Side-chain substitutions in a minibinder against a gammaproteobacterial thioesterase

The target is a thioesterase from Gammaproteobacteria, modelled with this sequence: MKNKPTFDLPPHAQAIGIELVNFGDRRCVLKVPYAEDLVGDPDTGVLHGGVITATLDNASGWAVRGHEDWFEGLSMATLDIRIDYMRPAEPLKDLIVQSECYKMTKTIAFVRGMAHQEDLEDPVATSVAAFMLGTPNTSGRNL

The starting design is a minibinder of 91 residues: GSPYTFDEAVEIFLDAAKNYTKAEWMKLVREFAAPYGDNPDFIKYGENVFDLALEIKAEGGNDPEDREYMLETLAKALSRVYLDAVAAAEQ

Folding the sequences together gives this model.
Amino acid sequence: MKNKPTFDLPPHAQAIGIELVNFGDRRCVLKVPYAEDLVGDPDTGVLHGGVITATLDNASGWAVRGHEDWFEGLSMATLDIRIDYMRPAEPLKDLIVQSECYKMTKTIAFVRGMAHQEDLEDPVATSVAAFMLGTPNTSGRNL
Amino acid sequence: GSPYTFDEAVEIFLDAAKNYTKAEWMKLVREFAAPYGDNPDFIKYGENVFDLALEIKAEGGNDPEDREYMLETLAKALSRVYLDAVAAAEQ
């Protein structure tokens, strides 16, 4: 019986207010409730691009942890994340981010993602990401 | 140190991932490892990277741009692990 990992976020993601909608089955869905302190341009109410970036990065990592081949103790590090920003997020609306780990091996996981505001055909941003898995341990030292 | 920068190692590993047999790849990986103690974990990681490269190349229906991205990503992963192994072998 495999234990599903406990969802957790680093302090900067917690400060953004990222909420878990669901993770598992090679996917993760996160929600960022709209808040004034997330605004990058106070004149328009447009969200700071860093909010979108941080949420896609976190959703991508949790899509990997939601993969059936993931196990506790498997080292994981972001190798690359590429984000295409399609449009500014509309003010006063929540941001939804969903990611899918579409390929996972012992060494690398590949993830695709999308940020949107409840319209999958009009994304705010799309992403592809790769994670190094099980990288060699170099902690052995001569004493 | 390394005679190669990160980008130079990526170019070497990417070309090899595209064009080498597994035997040729393993010879390359061992040659990269030899000055830095034949690190067995690096050599095994390199073998796993190539097995994934073979899988990616064999998959029909792959968009050529997606295939190129994945192969380049594998080369970057191995280049990072290589340079970490170089650093670990030096004081």
């Amino acid at each position: 019986m495999k234990n599903k990992p406990t969802f957790d976020l680093p302090p900067h993601a917690q400060a953004i207010g990222i909420e878990l909608v669901n993770f598992g089955d090679r996917r993760c869905v996160l929600k960022v409730p709209y808040a004034e302190d997330l605004v990058g341009d106070p004149d328009t109410g447009v969200l700071h691009g860093g909010v979108i970036t941080a949420t896609l990065d976190n959703a991508s990592g949790w899509a990997v942890r939601g993969h059936e081949d993931w196990f506790e103790g498997l080292s994981m590090a972001t190798l690359d994340i590429r984000i295409d920003y399609m449009r500014p997020a509309e003010p006063l609306k929540d941001l939804i981010v969903q990611s899918e780990c579409y390929k996972m091996t012992k060494t690398i996981a590949f993830v695709r993602g999308m940020a949107h505001q409840e319209d999958l055909e009009d994304p705010v941003a799309t992403s592809v990401a790769a994670f190094m898995l099980g990288t060699p341990n170099t902690s052995g030292r001569n004493l | 140190g390394s005679p190669y920068t990160f980008d130079e190692a990526v170019e070497i590993f990417l070309d090899a991932a595209k064009n080498y047999t597994k035997a040729e790849w393993m010879k390359l990986v061992r040659e990269f490892a030899a000055p830095y103690g034949d690190n067995p974990d690096f050599i095994k990681y390199g073998e796993n990277v190539f097995d994934l490269a073979l899988e990616i190349k064999a998959e029909g229906g792959n968009d050529p741009e997606d295939r190129e991205y994945m192969l380049e990503t594998l080369a970057k992963a191995l280049s990072r692990v290589y340079l970490d192994a170089v650093a670990a072998a030096e004081q």

Every structure and every change in binding described here is a prediction, and none has been measured.

The first step, R80W, replaces an arginine in binder helix 4 that rests against Met132 of the target. The variant comes out behind in the prediction, and the starting sequence remains the working design. The tryptophan cannot be placed reliably, so the cause is uncertain, although a rigid indole may fit poorly where a flexible side chain lay.

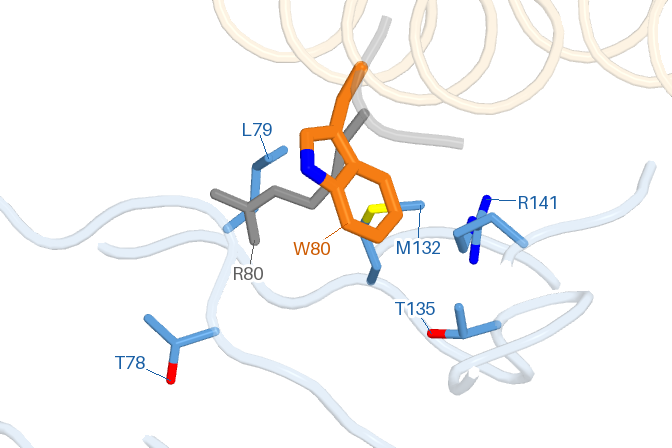
R80W is shown near target Leu79, Met132 and Thr135, with the old side chain in gray, the new one in orange and target residues in blue. The close-ups each come from a single predicted structure, whose polar contacts are dashed; only those that persist from model to model count as bonds in the text.

E65K reverses the charge of a helix 4 glutamate that has no lasting contact with the target. The prediction is essentially unchanged, and the mutation is not kept. Lys65 finds no partner either, which suggests that charge at this position matters little to the interface.

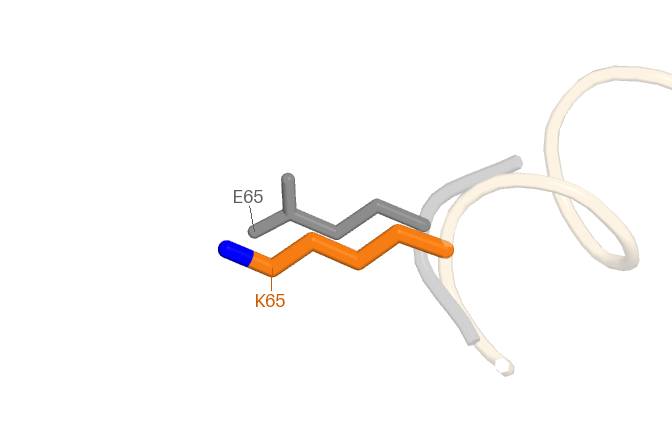
E65K is shown with no target residue near enough to draw.

A77G removes the methyl group with which Ala77, also in helix 4, meets target Ile108 and Met132. The two designs are about level by the score, and alanine stays. Gly77 only grazes target Leu79 and Met132; elsewhere, binder Val49 gains contact with target Thr107 while binder Leu74 loses target Ile108. These small changes may offset one another.

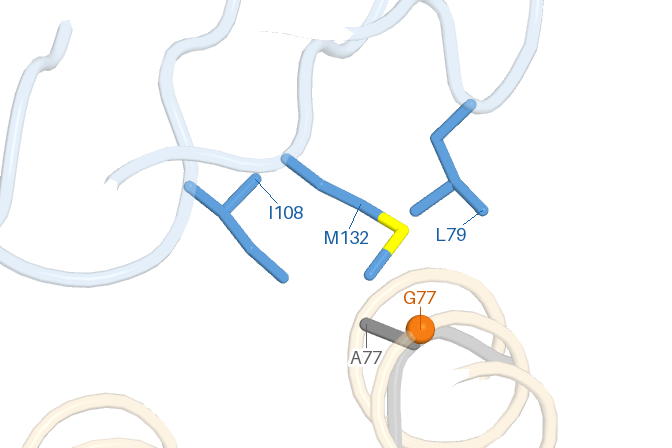
A77G is shown with target Leu79, Ile108 and Met132.

G60Y puts a tyrosine in place of a binder loop glycine that makes no regular contact with the target. The change is computed to be favorable and enters the working design. Tyr60 just brushes Tyr102 and Lys103 on a target strand, and binder Tyr69 loses its hydrogen bond to target Asp80. The ring may cover the edge of the interface, or replacing glycine may restrain the loop, but such light contact does not establish the cause.

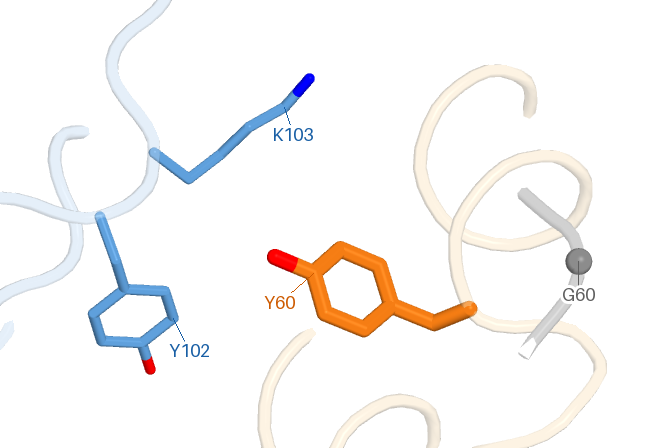
G60Y is shown beside target Tyr102 and Lys103, with the old binder laid onto the new pose.

In V81M, a helix 4 valine that lies against target Pro136 becomes methionine. The result is inferior by the score, so valine is retained. Met81 reaches target Met132 and Thr135 as well as Pro136, while binder Tyr45 exchanges its contact with Pro136 for one with Met132. The longer side chain perhaps pushes Tyr45 from a better position, at a cost that its own added contacts do not repay.

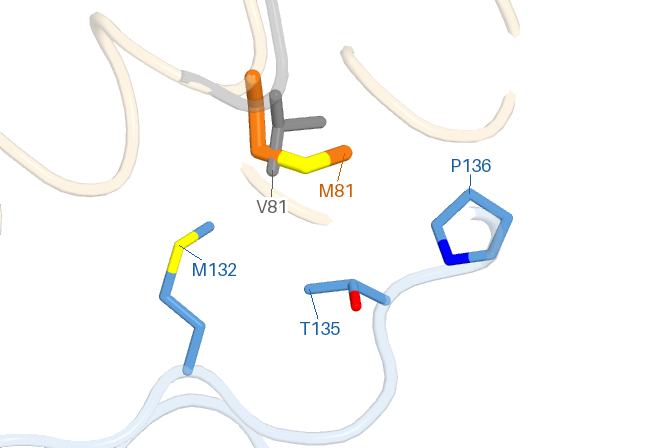
V81M is shown with target Met132, Thr135 and Pro136.

The next step, D38Y, alters a binder loop aspartate with no settled partner on the target. It is computed to be unfavorable and is dropped. Tyr38 does not engage the target either, so the contacts offer no explanation; the aspartate may simply suit the binder's own loop better.

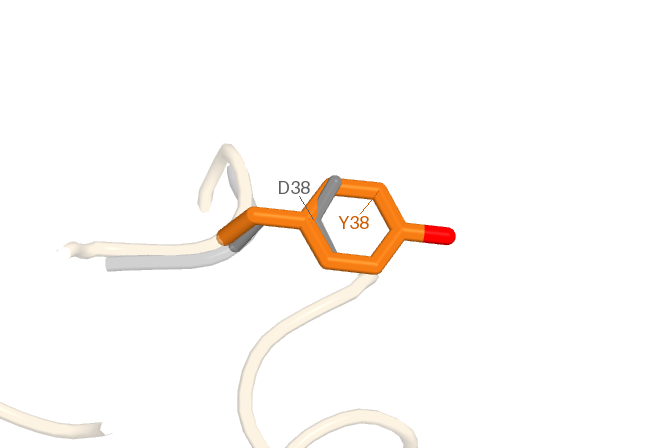
D38Y is shown without target residues, none being close by.

T73Y introduces a large aromatic side chain in helix 4, where Thr73 sits against target Phe110. This variant comes out far behind in the prediction and is set aside. No dependable placement emerges for Tyr73. A plausible reading is that the helix lies too close to the target's strands here to admit a ring.

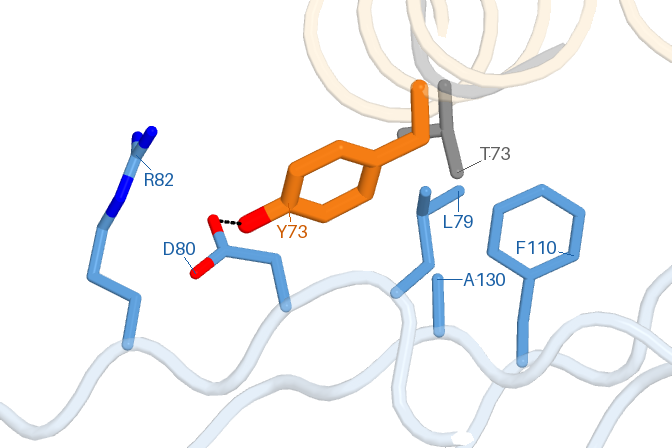
T73Y is shown among target Leu79, Asp80, Arg82, Phe110 and Ala130.

Y45E changes a tyrosine in binder helix 3 that hydrogen-bonds to the backbone of target Thr107 and lies against the target loop residues Thr107, Thr135 and Pro136. The mutation is computed to be strongly unfavorable, and Tyr45 stays. The position of the glutamate is uncertain. It probably cannot span these loops as the broad ring does, and burying a carboxylate without a countercharge is generally costly.

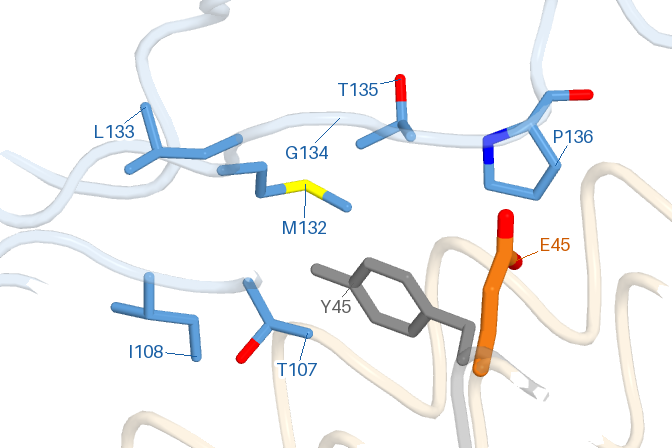
Y45E is shown near target Thr107, Thr135 and Pro136, with the variant laid onto the earlier design's pose.

D66E adds a methylene group to a helix 4 aspartate that has no persistent contact with the target. The variant comes out ahead in the prediction and becomes the working design, which now carries G60Y+D66E. Glu66 rests against target Tyr102 and forms a hydrogen bond with it. Since the charge is the same, the gain most likely comes from the added reach.

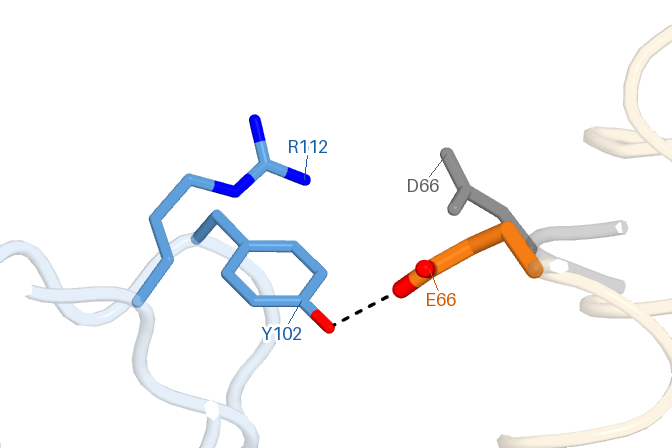
D66E is shown with target Tyr102 and Arg112.

Y69F removes the hydroxyl from a helix 4 tyrosine that contacts target Phe110 and Val128. By the score the variant is far inferior, and it is not adopted. Phe69 still meets Phe110 and Val128 and also touches target Arg82, so the contacts do not account for the loss. The hydroxyl appears to matter, even though its earlier hydrogen bond to target Asp80 is absent from the working design.

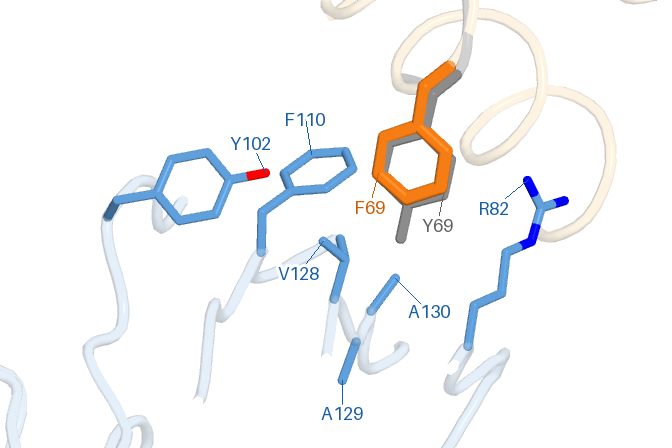
Y69F is shown near target Arg82, Phe110 and Val128.

Y60E returns to the binder loop, where Tyr60 now makes only glancing contact with target Tyr102. The mutation is computed to be unfavorable, so the tyrosine is kept. Glu60 has no stable contact with the target, and the hydrogen bond from binder Glu66 to target Tyr102 disappears. Tyr60 may help to support that arrangement, whereas another negative charge nearby could disturb it.

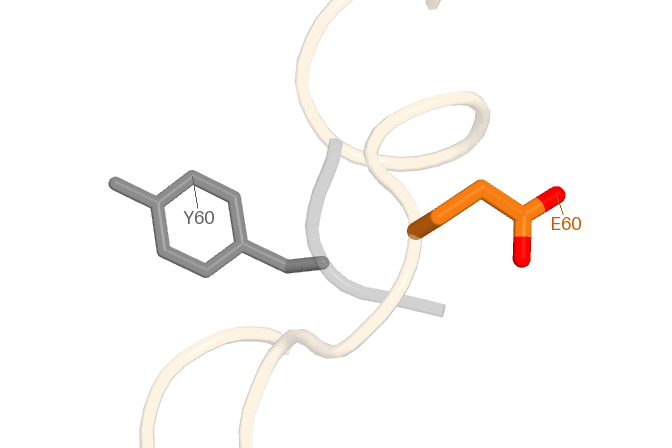
Y60E is shown with the old binder laid onto the new pose and no target residue in range.

E55Q neutralizes a helix 3 glutamate that forms a salt bridge with target Lys103. The prediction puts the variant far behind the working design, which keeps Glu55. Gln55 still hydrogen-bonds to the lysine and is nearly the same size as glutamate, so the charge itself is probably what this position contributes.

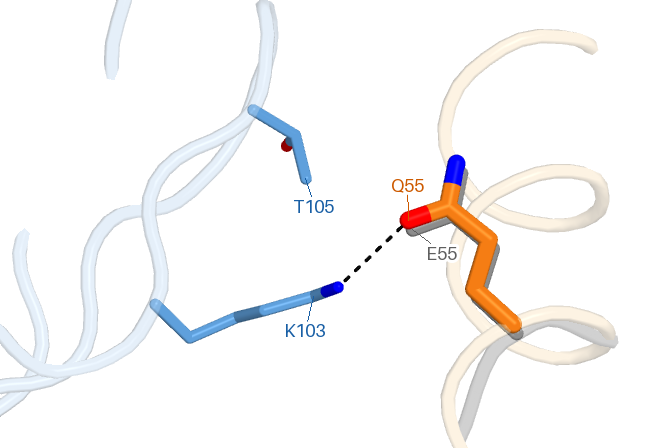
E55Q is shown with target Lys103 and Thr105.

L52Q places a polar amide in helix 3, where Leu52 contacts target Thr105 and Ile108. The change is computed to be roughly neutral and is not carried forward. Gln52 stays against Thr105 but no longer meets Ile108, which suggests that the hydrophobic contact made by the leucine is dispensable.

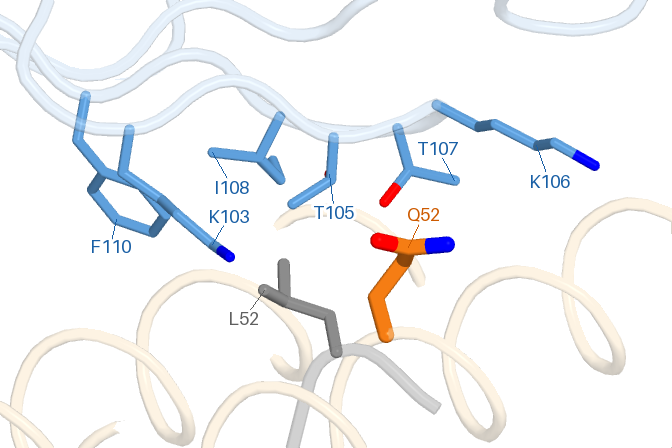
L52Q is shown near target Thr105, Lys106, Thr107 and Ile108.

Y69L substitutes a branched aliphatic side chain for the binder tyrosine that lies on target Phe110 and Val128. It is markedly inferior by the score and is discarded. Leu69 holds no consistent contact with the target. Binder Ile56 and Leu74 now touch target Phe110, and binder Leu52 gains contact with target Lys103 as binder Met70 loses it. Together with Y69F, this suggests that the site needs the whole tyrosine, hydroxyl included.

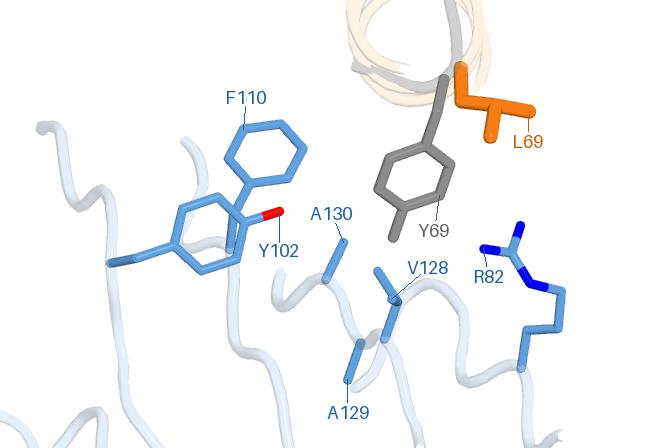
Y69L is shown with target Arg82, Tyr102, Phe110 and Val128.

L83F enlarges a helix 4 leucine that has no sustained contact with the target. The variant comes out behind in the prediction, and leucine remains. Phe83 gains no partner on the target, while binder Leu52 loses contact with target Ile108. The effect is presumably indirect, and the contacts leave its cause open.

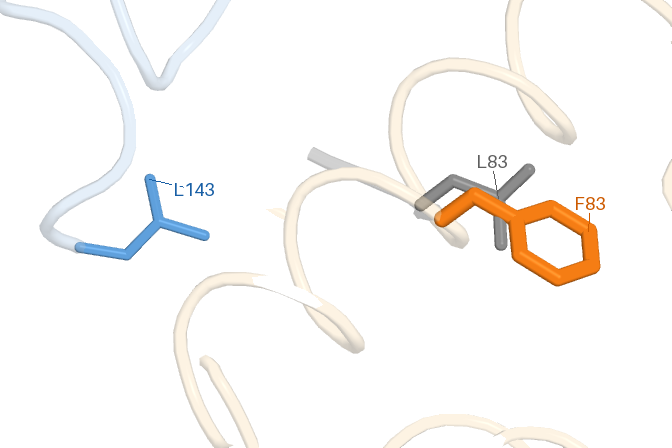
L83F is shown with target Leu143.

L52D puts a short acidic side chain in place of the helix 3 leucine that touches target Thr105 and Ile108. This variant is superior by the score, and the mutation joins G60Y+D66E in the working design. Asp52 hydrogen-bonds to target Thr105 and Thr107 and to the backbone of Lys106 and Thr107, while resting against Thr105 and Lys106. Around it, binder Asp51 forms a salt bridge with target Lys106, binder Asn48 meets the same lysine, and binder Tyr60 settles against target Lys103. In exchange, binder Tyr45 loses its hydrogen bond to the target backbone, and binder Asp41 and Lys76 part from target Pro136 and Leu79, respectively. The hydroxyl and backbone groups of this target loop seem better served by a short hydrogen-bonding side chain than by leucine or the longer glutamine.

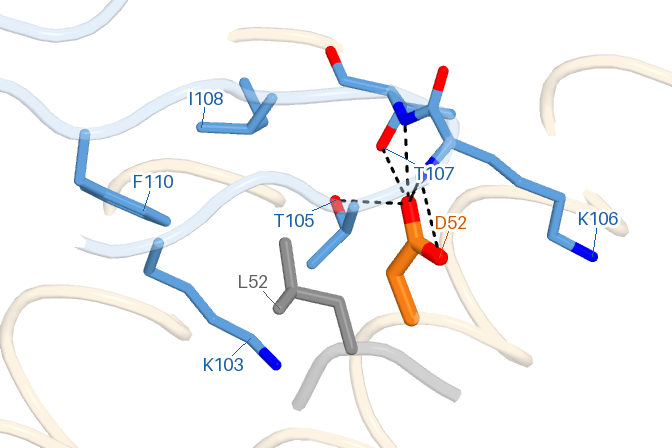
L52D is shown beside target Thr105, Lys106, Thr107 and Ile108.

A89S adds a hydroxyl to a helix 4 alanine near the binder's C terminus that does not engage the target. The prediction hardly moves, and alanine is kept. Ser89 likewise makes no lasting contact, as expected for a position outside the interface.

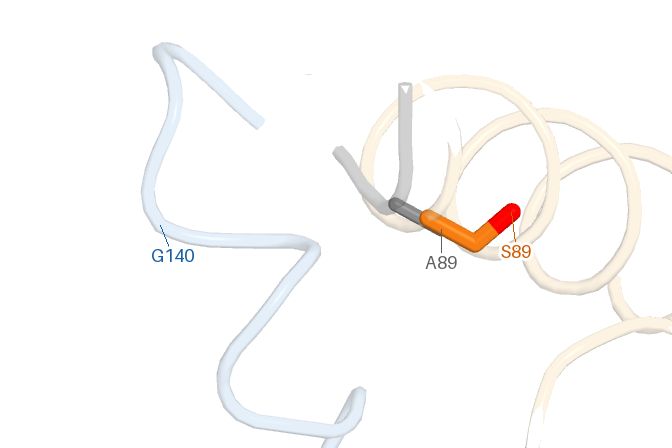
A89S is shown with target Gly140.

D84E lengthens a helix 4 aspartate that only skims target Thr138. The variant is about even with the working design by the score and is not taken up. Glu84 touches Thr138 just as lightly, so the extra reach apparently brings no useful partner within range.

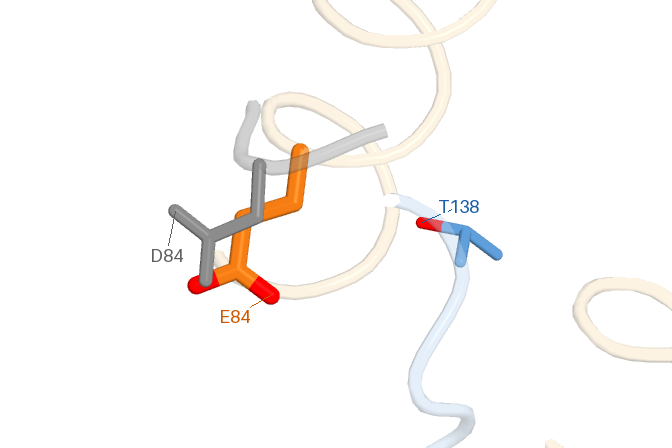
D84E is shown with target Thr138.

D52S replaces the binder aspartate that hydrogen-bonds to the target loop from Thr105 to Thr107. The variant comes out about level in the prediction, and Asp52 stays. Ser52 keeps the hydrogen bonds to Thr105 and Thr107 but not those to the backbone. Binder Asp51 loses its salt bridge to target Lys106, and binder Glu55 gains contact with target Thr105. The benefit at position 52 therefore seems to rest on a short side chain bonding to the threonines, rather than on negative charge.

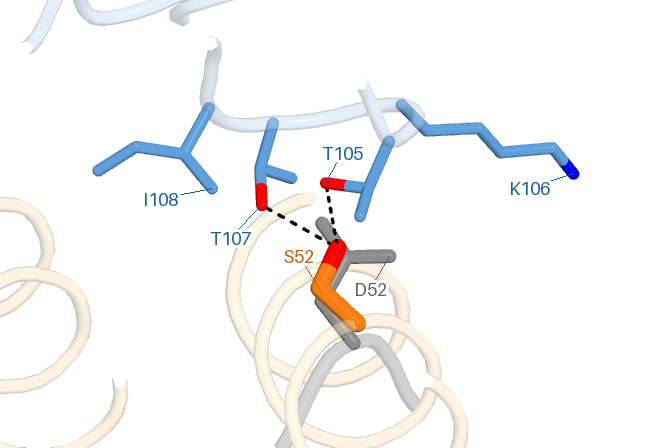
D52S is shown with target Thr105, Lys106, Thr107 and Ile108.

The best design of the series is L52D+G60Y+D66E, which comes out far ahead of the starting design in the prediction and has a confidently modelled interface. Its sequence is: GSPYTFDEAVEIFLDAAKNYTKAEWMKLVREFAAPYGDNPDFIKYGENVFDDALEIKAEYGNDPEEREYMLETLAKALSRVYLDAVAAAEQ

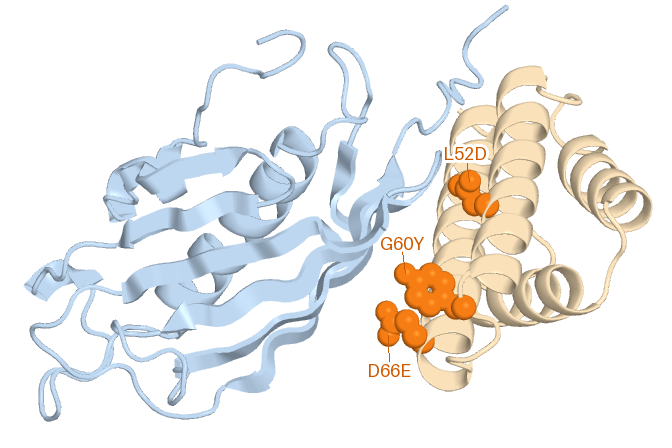
The whole final complex is shown with the target in pale blue, the binder in pale orange and the side chains that differ from the start as orange spheres.

Against this target, the predictions favor a binder whose helices 3 and 4 cover a hydrophobic patch on the strands and supply polar partners around it. Tyrosine is preferred at binder position 69, over target Phe110 and Val128, and at position 45, against target Thr107 and the loop from Gly134 to Pro136. Compact side chains suit binder positions 73, 77 and 81, which face target Ile108 and Phe110, Met132, and Pro136, respectively. Binder Met70, Leu74 and Arg80 complete this surface, although the first two are not varied here.

On the polar side, the predictions favor a negative charge at binder position 55 for target Lys103, which binder Glu59 also engages. They prefer glutamate to aspartate at position 66, where it reaches target Tyr102, and tyrosine at loop position 60. Position 52 is best filled by a short hydrogen-bonding residue, aspartate or serine, facing target Thr105 and Thr107.

The largest predicted penalties come from neutralizing binder Glu55, trimming Tyr69, putting an acid in place of Tyr45 or placing a ring at position 73. Bulkier residues at positions 38, 80, 81 and 83 and glutamate at position 60 are also disfavored, while the mutations tried at positions 65, 77, 84 and 89 make little computed difference.